How does an antibody grip a surface made largely of small alanines and exposed polar groups? This site on the bacterial transcriptional regulator PhoP spans helices and adjoining loops, where a binder must cover nonpolar patches without burying charges or backbone groups that lack partners.

Target sequence: MKKKVLVCDDEPHIAESVAYIVDSLGCECLTAVNGEEALQYARDELPEVLVLDVRMPKMDGYAVCAQLKSDVATAGIRIIMLTAFGQRRDEEASEAAGADEFMAKPFSPRRLRIRLGELLGVAERIR

Starting antibody Fv: VH: EVQLVQSGAEVKKPGSSVKVSCKASGGILRVSPISWVRQAPGQGLEWMGVILPILDKTNYAQKFQGRVTITADESTSTAYMELSSLRSEDTAVYYCARLRIKDPTLGSWGQGTLVTVSS VL: NFMLTQPHSVSESPGKTVTISCTRSSGSIRRHGVQWYQQRPGSAPTTVIYEFRKRPSGVPDRFSGSIDSSSNSASLTISGLKTEDEADYYCQSGGGTTYYTVFGGGTKLTVL

Folding the sequences together gives this model.
């Protein structure tokens, strides 16, 4: 059974870029376009990793992250926050909200693939 | 860097209340779980409760349920802990803290606030 | 509902190694991250280990953490002991929710 990655970003090109990377790792990608959908899919599907945009209307990425980390059922989901480039405050806020990782937009597809591979367990294999 | 800076020492009478403040620099209070931990003289650390301001949620240790109130004011970047019906055994240093962080250079513990309860 | 049990005190000479244990009374030690705090007299605690074995930046690499699932315990190991390591050390972990927190009783480290 394929491992699942959820991406939550209201920008379609970002969601498509993440989905392409996730497919290249042999994993299933689910897409949410707002915080409410992200919470629902995270609870229903229990993805291994959530790639989560900080800036969203109404329920921002910090609120989504805090809610998932505050519930034992979803606290194990690994969360990568997509932050604005050069925003030190967003990095500090991501850490404070309980995010596992952060990555500035525009992100390097290569760096994101490496981090997803490590979080999904590729980095844990013994050679 | 984020720092947690607490209000100054207080002397209180039995039966009264105390409210200790904890200001979080760096604008992260909204997203930070802030715990309150106390330490009586010569004793260990005792967790009192936590607030998650972004969710407007609190959780209190059972020992303090009914006597402790933890709040946050995002406009001033300040968390508060109020302890009521004070007794002499409430004499302690009270800390605010971020207990589950990945990098404590982003602020882990306030400096502590001594609260002395005496008649 | 659980407890974290630490030895009350340990002592060792400068340059030597000490290990401080933290045993969880119920539930698996692996389910919730274990943090270690150092507290010098008159000072606030500071984090020396988080998430079992990770060191915050600025903490010397002679501080290390480990877990042992068979004994349901975590350990803090301090090698190359220095006199400034003399302090109280506390372990901390979560309970049945991500909010609930328990501290161990503390260990007084004396460096002789």
């Amino acid at each position: 059974m394929k491992k699942k990655v959820l991406v939550c970003d209201d920008e379609p090109h970002i969601a498509e870029s993440v989905a392409y990377i996730v497919d290249s790792l042999g994993c299933e990608c689910l897409t949410a376009v707002n915080g409410e959908e992200a919470l629902q899919y995270a609870r229903d599907e229990l993805p291994e990793v959530l790639v989560l945009d900080v800036r969203m209307p109404k329920m921002d990425g910090y609120a989504v992250c805090a809610q998932l980390k505050s519930d034992v059922a979803t606290a194990g989901i690994r969360i990568i926050m997509l932050t604005a480039f050069g925003q030190r405050r967003d990095e500090e806020a991501s850490e404070a909200a309980g995010a596992d990782e952060f990555m500035a937009k525009p992100f390097s597809p290569r760096r994101l693939r490496i981090r997803l591979g490590e979080l999904l367990g590729v980095a844990e294999r013994i050679r | 860097e984020v720092q947690l800076v607490q209000s100054g020492a207080e002397v209180k009478k039995p039966g009264s209340s105390v409210k200790v403040s904890c200001k979080a620099s760096g604008g992260i209070l909204r997203v930070s779980p802030i715990s309150w931990v106390r330490q009586a003289p010569g004793q260990g650390l005792e967790w009192m409760g936590v607030i998650l301001p972004i969710l407007d949620k609190t959780n209190y240790a059972q020992k303090f349920q009914g006597r402790v109130t933890i709040t946050a004011d995002e406009s001033t970047s300040t968390a508060y802990m109020e302890l009521s019906s004070l007794r002499s055994e409430d004499t302690a240093v009270y800390y605010c803290a971020r207990l589950r962080i990945k990098d404590p250079t982003l602020g882990s513990w306030g400096q502590g606030t001594l609260v002395t309860v005496s008649s | 509902n659980f407890m974290l049990t630490q030895p009350h005190s340990v002592s060792e000479s400068p340059g030597k190694t000490v290990t401080i244990s933290c045993t969880r009374s119920s539930g698996s030690i692996r389910r919730h991250g274990v943090q270690w705090y150092q507290q010098r007299p008159g000072s606030a605690p500071t984090t020396v280990i988080y998430e079992f074995r990770k060191r915050p930046s600025g903490v010397p690499d002679r501080f290390s953490g480990s877990i042992d699932s068979s004994s349901n315990s975590a350990s803090l190991t301090i090698s190359g002991l220095k006199t400034e390591d003399e302090a109280d050390y506390y372990c901390q972990s979560g309970g049945g929710t991500t909010y609930y927190t328990v501290f161990g009783g503390g260990t007084k480290l004396t460096v002789l």

Every structure and binding outcome here is computed rather than measured. Numbering runs sequentially along each chain, not by an antibody scheme. Each mutant is compared with the current lead, initially the starting antibody.

## Mutant 1

Is heavy-chain V31L with light-chain T98N an upgrade? No, it is a large predicted downgrade.

In CDR-H1, V31 nestles against target Y62, A93, A96 and A97. In CDR-L3, T98 touches target S70 and hydrogen-bonds to its backbone. The mutant cannot be placed reliably, so crowding by the larger leucine is only a possibility.

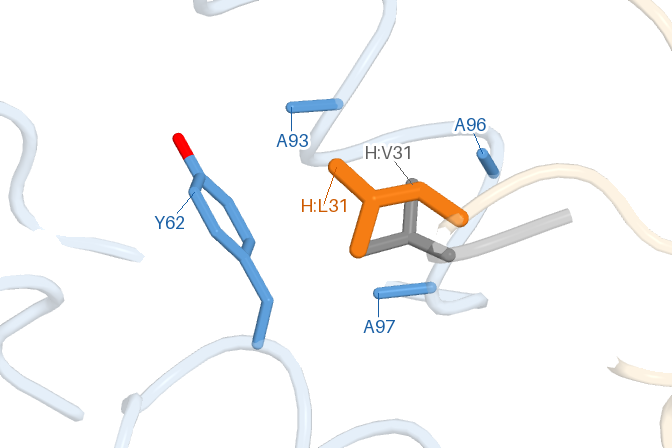
Heavy-chain V31L, old side chain gray and new orange, with target Y62, A93, A96 and A97 in blue. Throughout, dashed lines are the polar contacts of just the one model drawn; the text goes by what most predictions agree on, which may be fewer bonds.

## Mutant 2

Would heavy-chain K102R with light-chain T97P be expected to raise or lower binding? Neither; binding would likely stay about the same.

In CDR-H3, arginine keeps lysine's backbone hydrogen bond to target E95, trading contact with D100 for a bond to the A99 backbone. In CDR-L3, threonine grazes target V72, whereas proline meets S70, D71, V72 and A75. Extra contacts need not mean improvement, and neither replacement is kept.

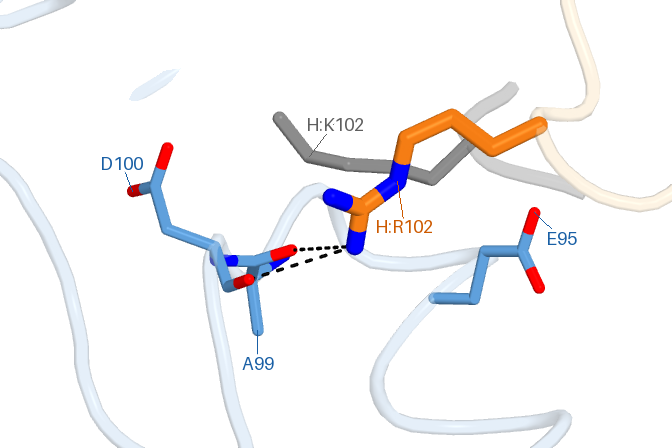
Heavy-chain K102R with target E95, A99 and D100.

## Mutant 3

Does the heavy-chain S32D and D56G mutant enhance binding? No, it sharply reduces predicted binding.

S32 in CDR-H1 only brushes target A96, and D56 in CDR-H2 has no lasting contact. No dependable complex emerges to explain the loss, though a new carboxylate may suit this alanine-rich, acidic neighbourhood poorly.

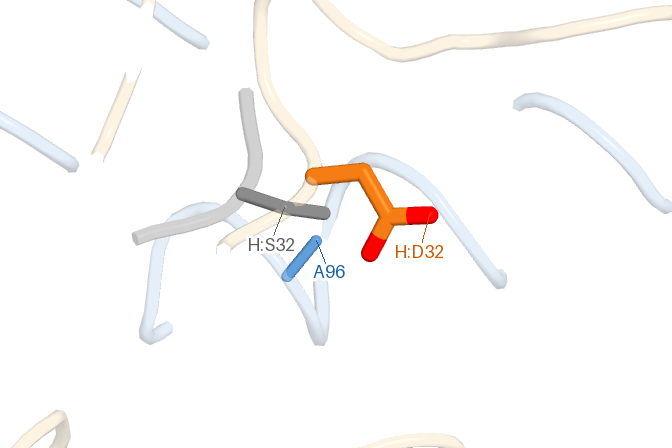
Heavy-chain S32D with target A96.

## Mutant 4

Do heavy-chain I101L and P104W help or hurt? They help greatly in the prediction, and this mutant becomes the current lead.

In CDR-H3, I101 skims target E95 and P104 makes no steady contact. Leucine, branched differently, reaches target A66 and A97. Tryptophan, with its broad ring and NH donor, lies against target S70, D71 and V72 and hydrogen-bonds to the K69 backbone. Light-chain G96 and T98 gain backbone bonds to target V72 and S70. Together, these gains apparently outweigh heavy-chain K102 releasing target E95 and D100.

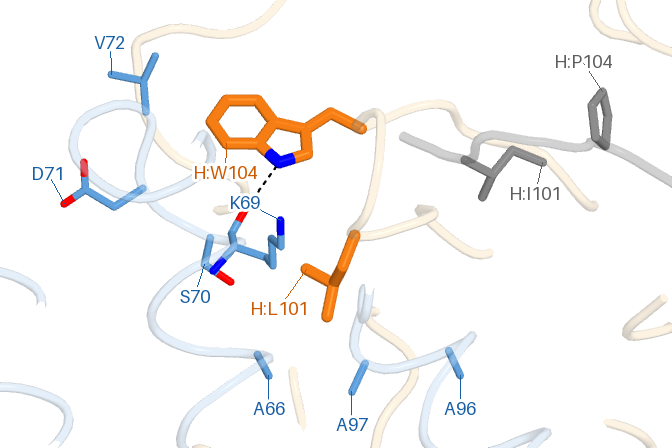
Heavy-chain I101L and P104W with target A66, K69, S70, D71, V72 and A97, the old binder overlaid on the new pose.

## Mutant 5

How would you characterise heavy-chain R30K with light-chain Y99E? Unfavourable: predicted binding suffers.

R30 in CDR-H1 forms a salt bridge with target D60, and Y99 in CDR-L3 rests on target S70. Neither new residue holds a contact. Lysine preserves the charge but may lack arginine's reach, although either replacement could cause the decline.

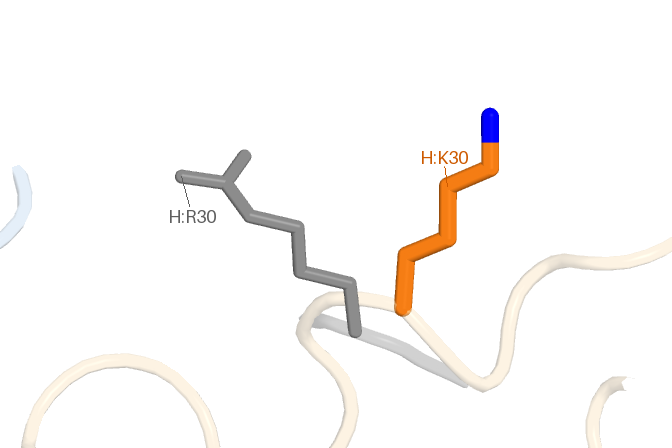
Heavy-chain R30K, the old binder overlaid on the new pose, with no target residue near enough to draw.

## Mutant 6

Imagine the current lead with only heavy-chain L52R and light-chain T98R added. How would its affinity compare? Predicted affinity is much lower.

L52 in CDR-H2 lightly touches target S70, which T98 holds through packing and hydrogen bonds. The mutant has no trustworthy pose; perhaps two long, charged side chains cannot fit around this small serine.

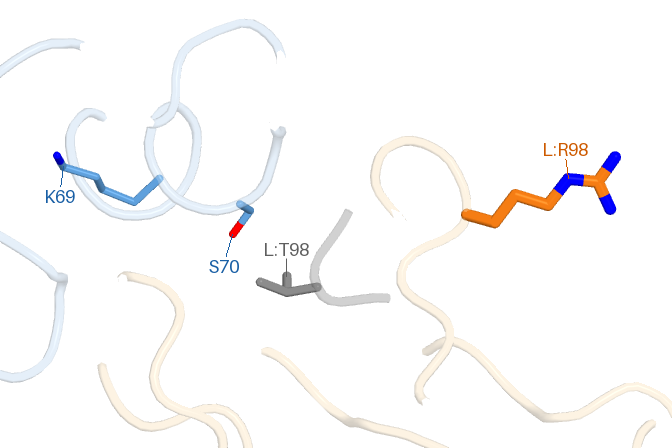
Light-chain T98R with target K69 and S70, the mutant overlaid on the earlier pose.

## Mutant 7

Is heavy-chain R30Y with L101N an upgrade? No, it is a severe computed downgrade.

Tyrosine cannot reproduce the salt bridge to target D60, and asparagine puts a polar amide where leucine covers target A66 and A97. Both are plausible costs, but the mutant's position is too uncertain to assign contacts.

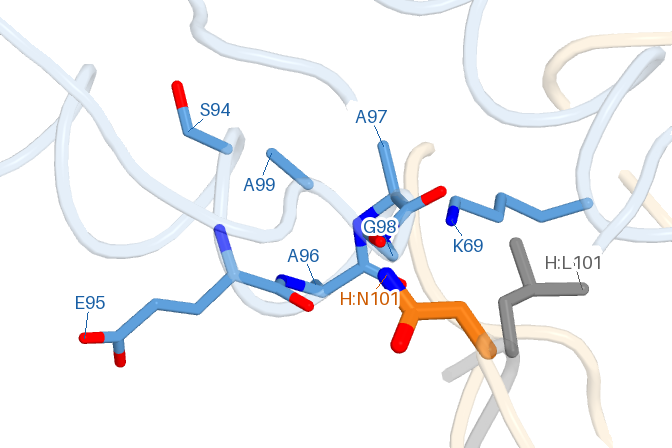
Heavy-chain L101N with target K69 and S94 through A99, the mutant overlaid on the earlier pose.

## Mutant 8

Would light-chain F52A with Y99F be expected to raise or lower binding? Raise it, most likely, and both replacements join the current lead.

Position 52 in CDR-L2 has no stable contact before or after, and removing the hydroxyl at 99 leaves a lighter touch on target S70. Heavy-chain I28 gains target A96, while heavy-chain V31 loses target A93. These contacts do not explain the improvement.

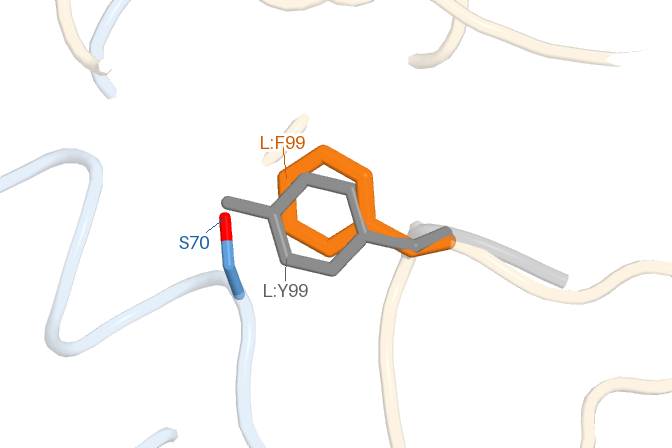
Light-chain Y99F with target S70.

## Mutant 9

Does the light-chain R31S and G96N mutant enhance binding? No, modelled binding is essentially unaltered, and the current lead stands.

Either residue at 31, in CDR-L1, merely grazes target V72. In CDR-L3, asparagine adds packing against V72 and preserves glycine's backbone bond to it, so the main interaction appears undisturbed.

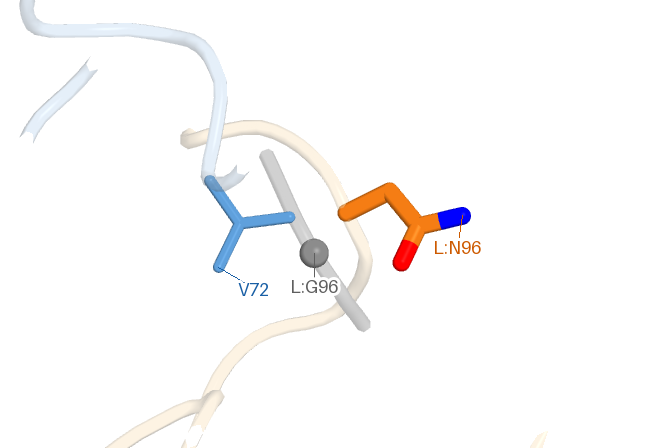
Light-chain G96N with target V72.

## Mutant 10

Do heavy-chain R30N and W104V help or hurt? They are predicted to hurt badly.

Neutral asparagine loses the salt bridge to target D60. Valine, presumably too short, loses tryptophan's bond to target K69 and its packing across S70, D71 and V72. Light-chain T98 also drops a hydrogen bond to target S70.

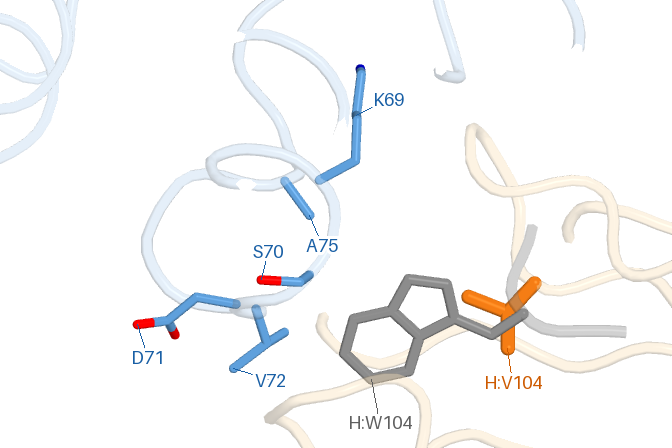
Heavy-chain W104V with target K69, S70, D71, V72 and A75.

## Mutant 11

How would you characterise heavy-chain I54P with L55H? Unfavourable: computed binding weakens.

In CDR-H2, I54 covers target Y62 and A63, while L55 covers A63 and Q67. Proline meets only Q67, and the more polar histidine has no steady partner. The antibody shifts, and new salt bridges from heavy-chain K57 and R100 to target D71 and E95 apparently fail to compensate.

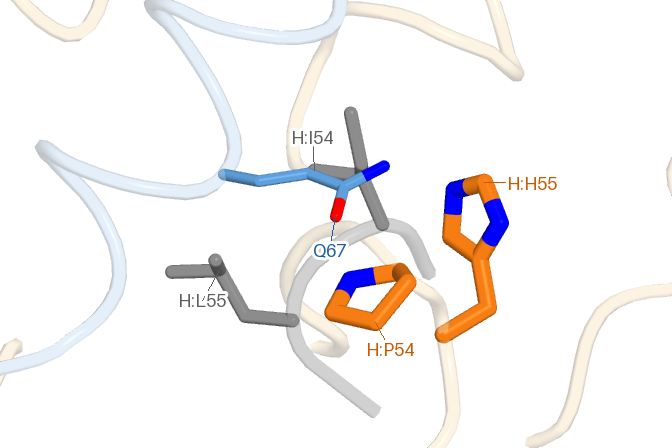
Heavy-chain I54P and L55H with target Q67, the old binder overlaid on the new pose.

## Mutant 12

Imagine a version differing only by heavy-chain R30K and L55D. How would its affinity compare? It is expected to be far lower.

No reliable pose is found. Lysine may again miss target D60, while aspartate would be costly to strip of water where leucine sits against target A63 and Q67.

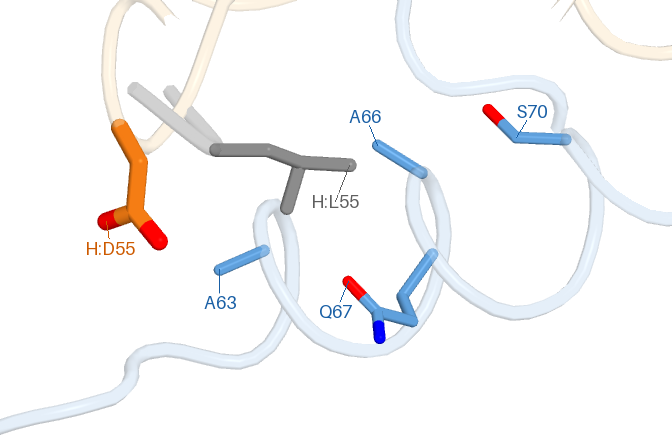
Heavy-chain L55D with target A63, A66, Q67 and S70, the mutant overlaid on the earlier pose.

## Mutant 13

Is light-chain G94V with G96N an upgrade? Yes, a predicted upgrade, and both enter the current lead.

In CDR-L3, valine brushes target V72 where glycine has no steady contact, and asparagine retains the backbone bond to V72. Heavy-chain K102 gains a backbone bond to target R127, and heavy-chain W104 exchanges target S70 for A75 and R127, though CDR-H1 loses some packing. Since G96N with R31S is neutral, G94V may contribute, but it is never tested alone.

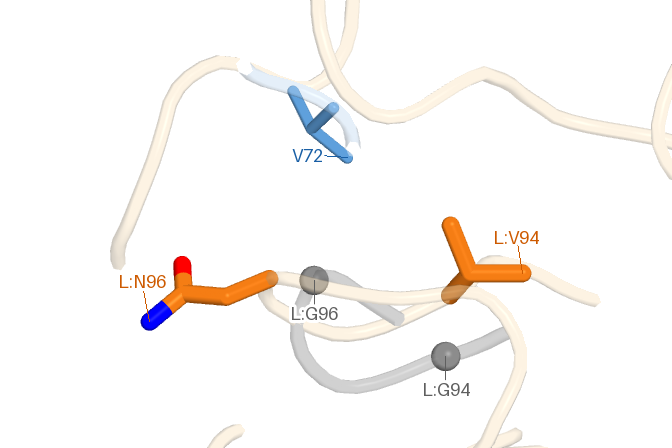
Light-chain G94V and G96N with target V72.

## Mutant 14

Would heavy-chain L55M with D103Y be expected to raise or lower binding? Lower it considerably, most likely.

Methionine keeps target Q67 but swaps A63 for A66. In CDR-H3, D103 lightly touches target R125 and R127, whereas tyrosine holds neither, and heavy-chain K102 loses its bond to R127. Removing a negative charge may loosen this arginine-rich tail.

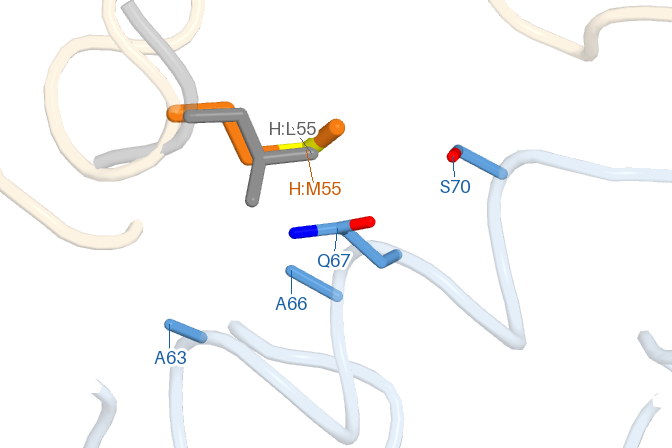
Heavy-chain L55M with target A63, A66, Q67 and S70.

## Mutant 15

Does the heavy-chain I54W and W104I mutant enhance binding? No, it greatly reduces predicted binding.

Tryptophan at 54 meets target A66 instead of Y62 and A63, and its bulk may explain why heavy-chain L55 loses target A63 and Q67. Isoleucine at 104 gives up the bond to target K69 and the packing against V72, A75 and R127.

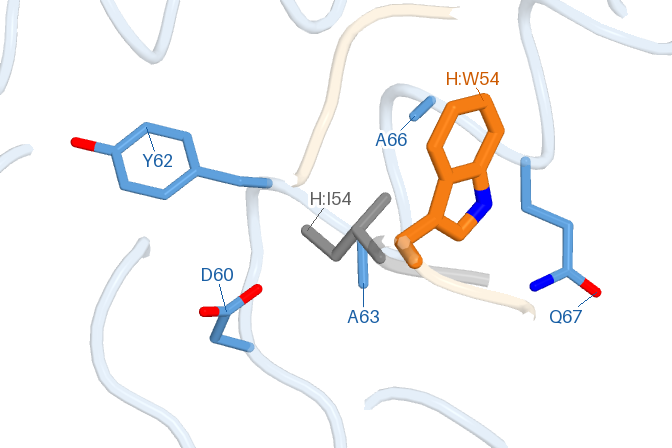
Heavy-chain I54W with target D60, Y62, A63, A66 and Q67.

## What the predictions favour

The best design overall is mutant 13, predicted to bind far better than the start. It carries heavy-chain I101L and P104W with light-chain F52A, G94V, G96N and Y99F.

Final sequence: VH: EVQLVQSGAEVKKPGSSVKVSCKASGGILRVSPISWVRQAPGQGLEWMGVILPILDKTNYAQKFQGRVTITADESTSTAYMELSSLRSEDTAVYYCARLRLKDWTLGSWGQGTLVTVSS VL: NFMLTQPHSVSESPGKTVTISCTRSSGSIRRHGVQWYQQRPGSAPTTVIYEARKRPSGVPDRFSGSIDSSSNSASLTISGLKTEDEADYYCQSVGNTTFYTVFGGGTKLTVL

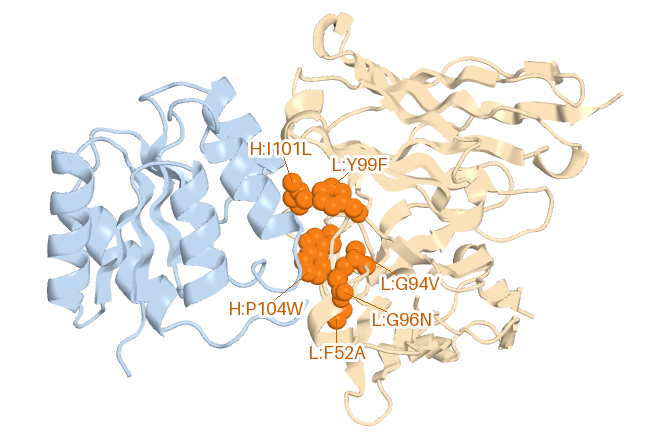
The final complex, target pale blue and binder pale orange, with side chains that differ from the start as orange spheres.

Because replacements come in pairs, individual preferences remain inferences. On the heavy chain, the predictions favour arginine at 30 for target D60, compact valine at 31 beside target A96, and aliphatic I54, L55 and L101 over the target's helical alanines. Tryptophan at 104 combines broad packing with a hydrogen bond to the target K69 backbone.

On the light chain, they favour N96 and T98 pairing with the backbone of target V72 and S70. The target's tail is held by heavy-chain K102, by backbone bonds from light-chain G33 and V34, and by a salt bridge from light-chain E51 to target R125.

They disfavour polar or charged replacements at the aliphatic positions, extra bulk at heavy-chain 31 or 54, arginines around target S70, and giving up heavy-chain R30, D103 or W104.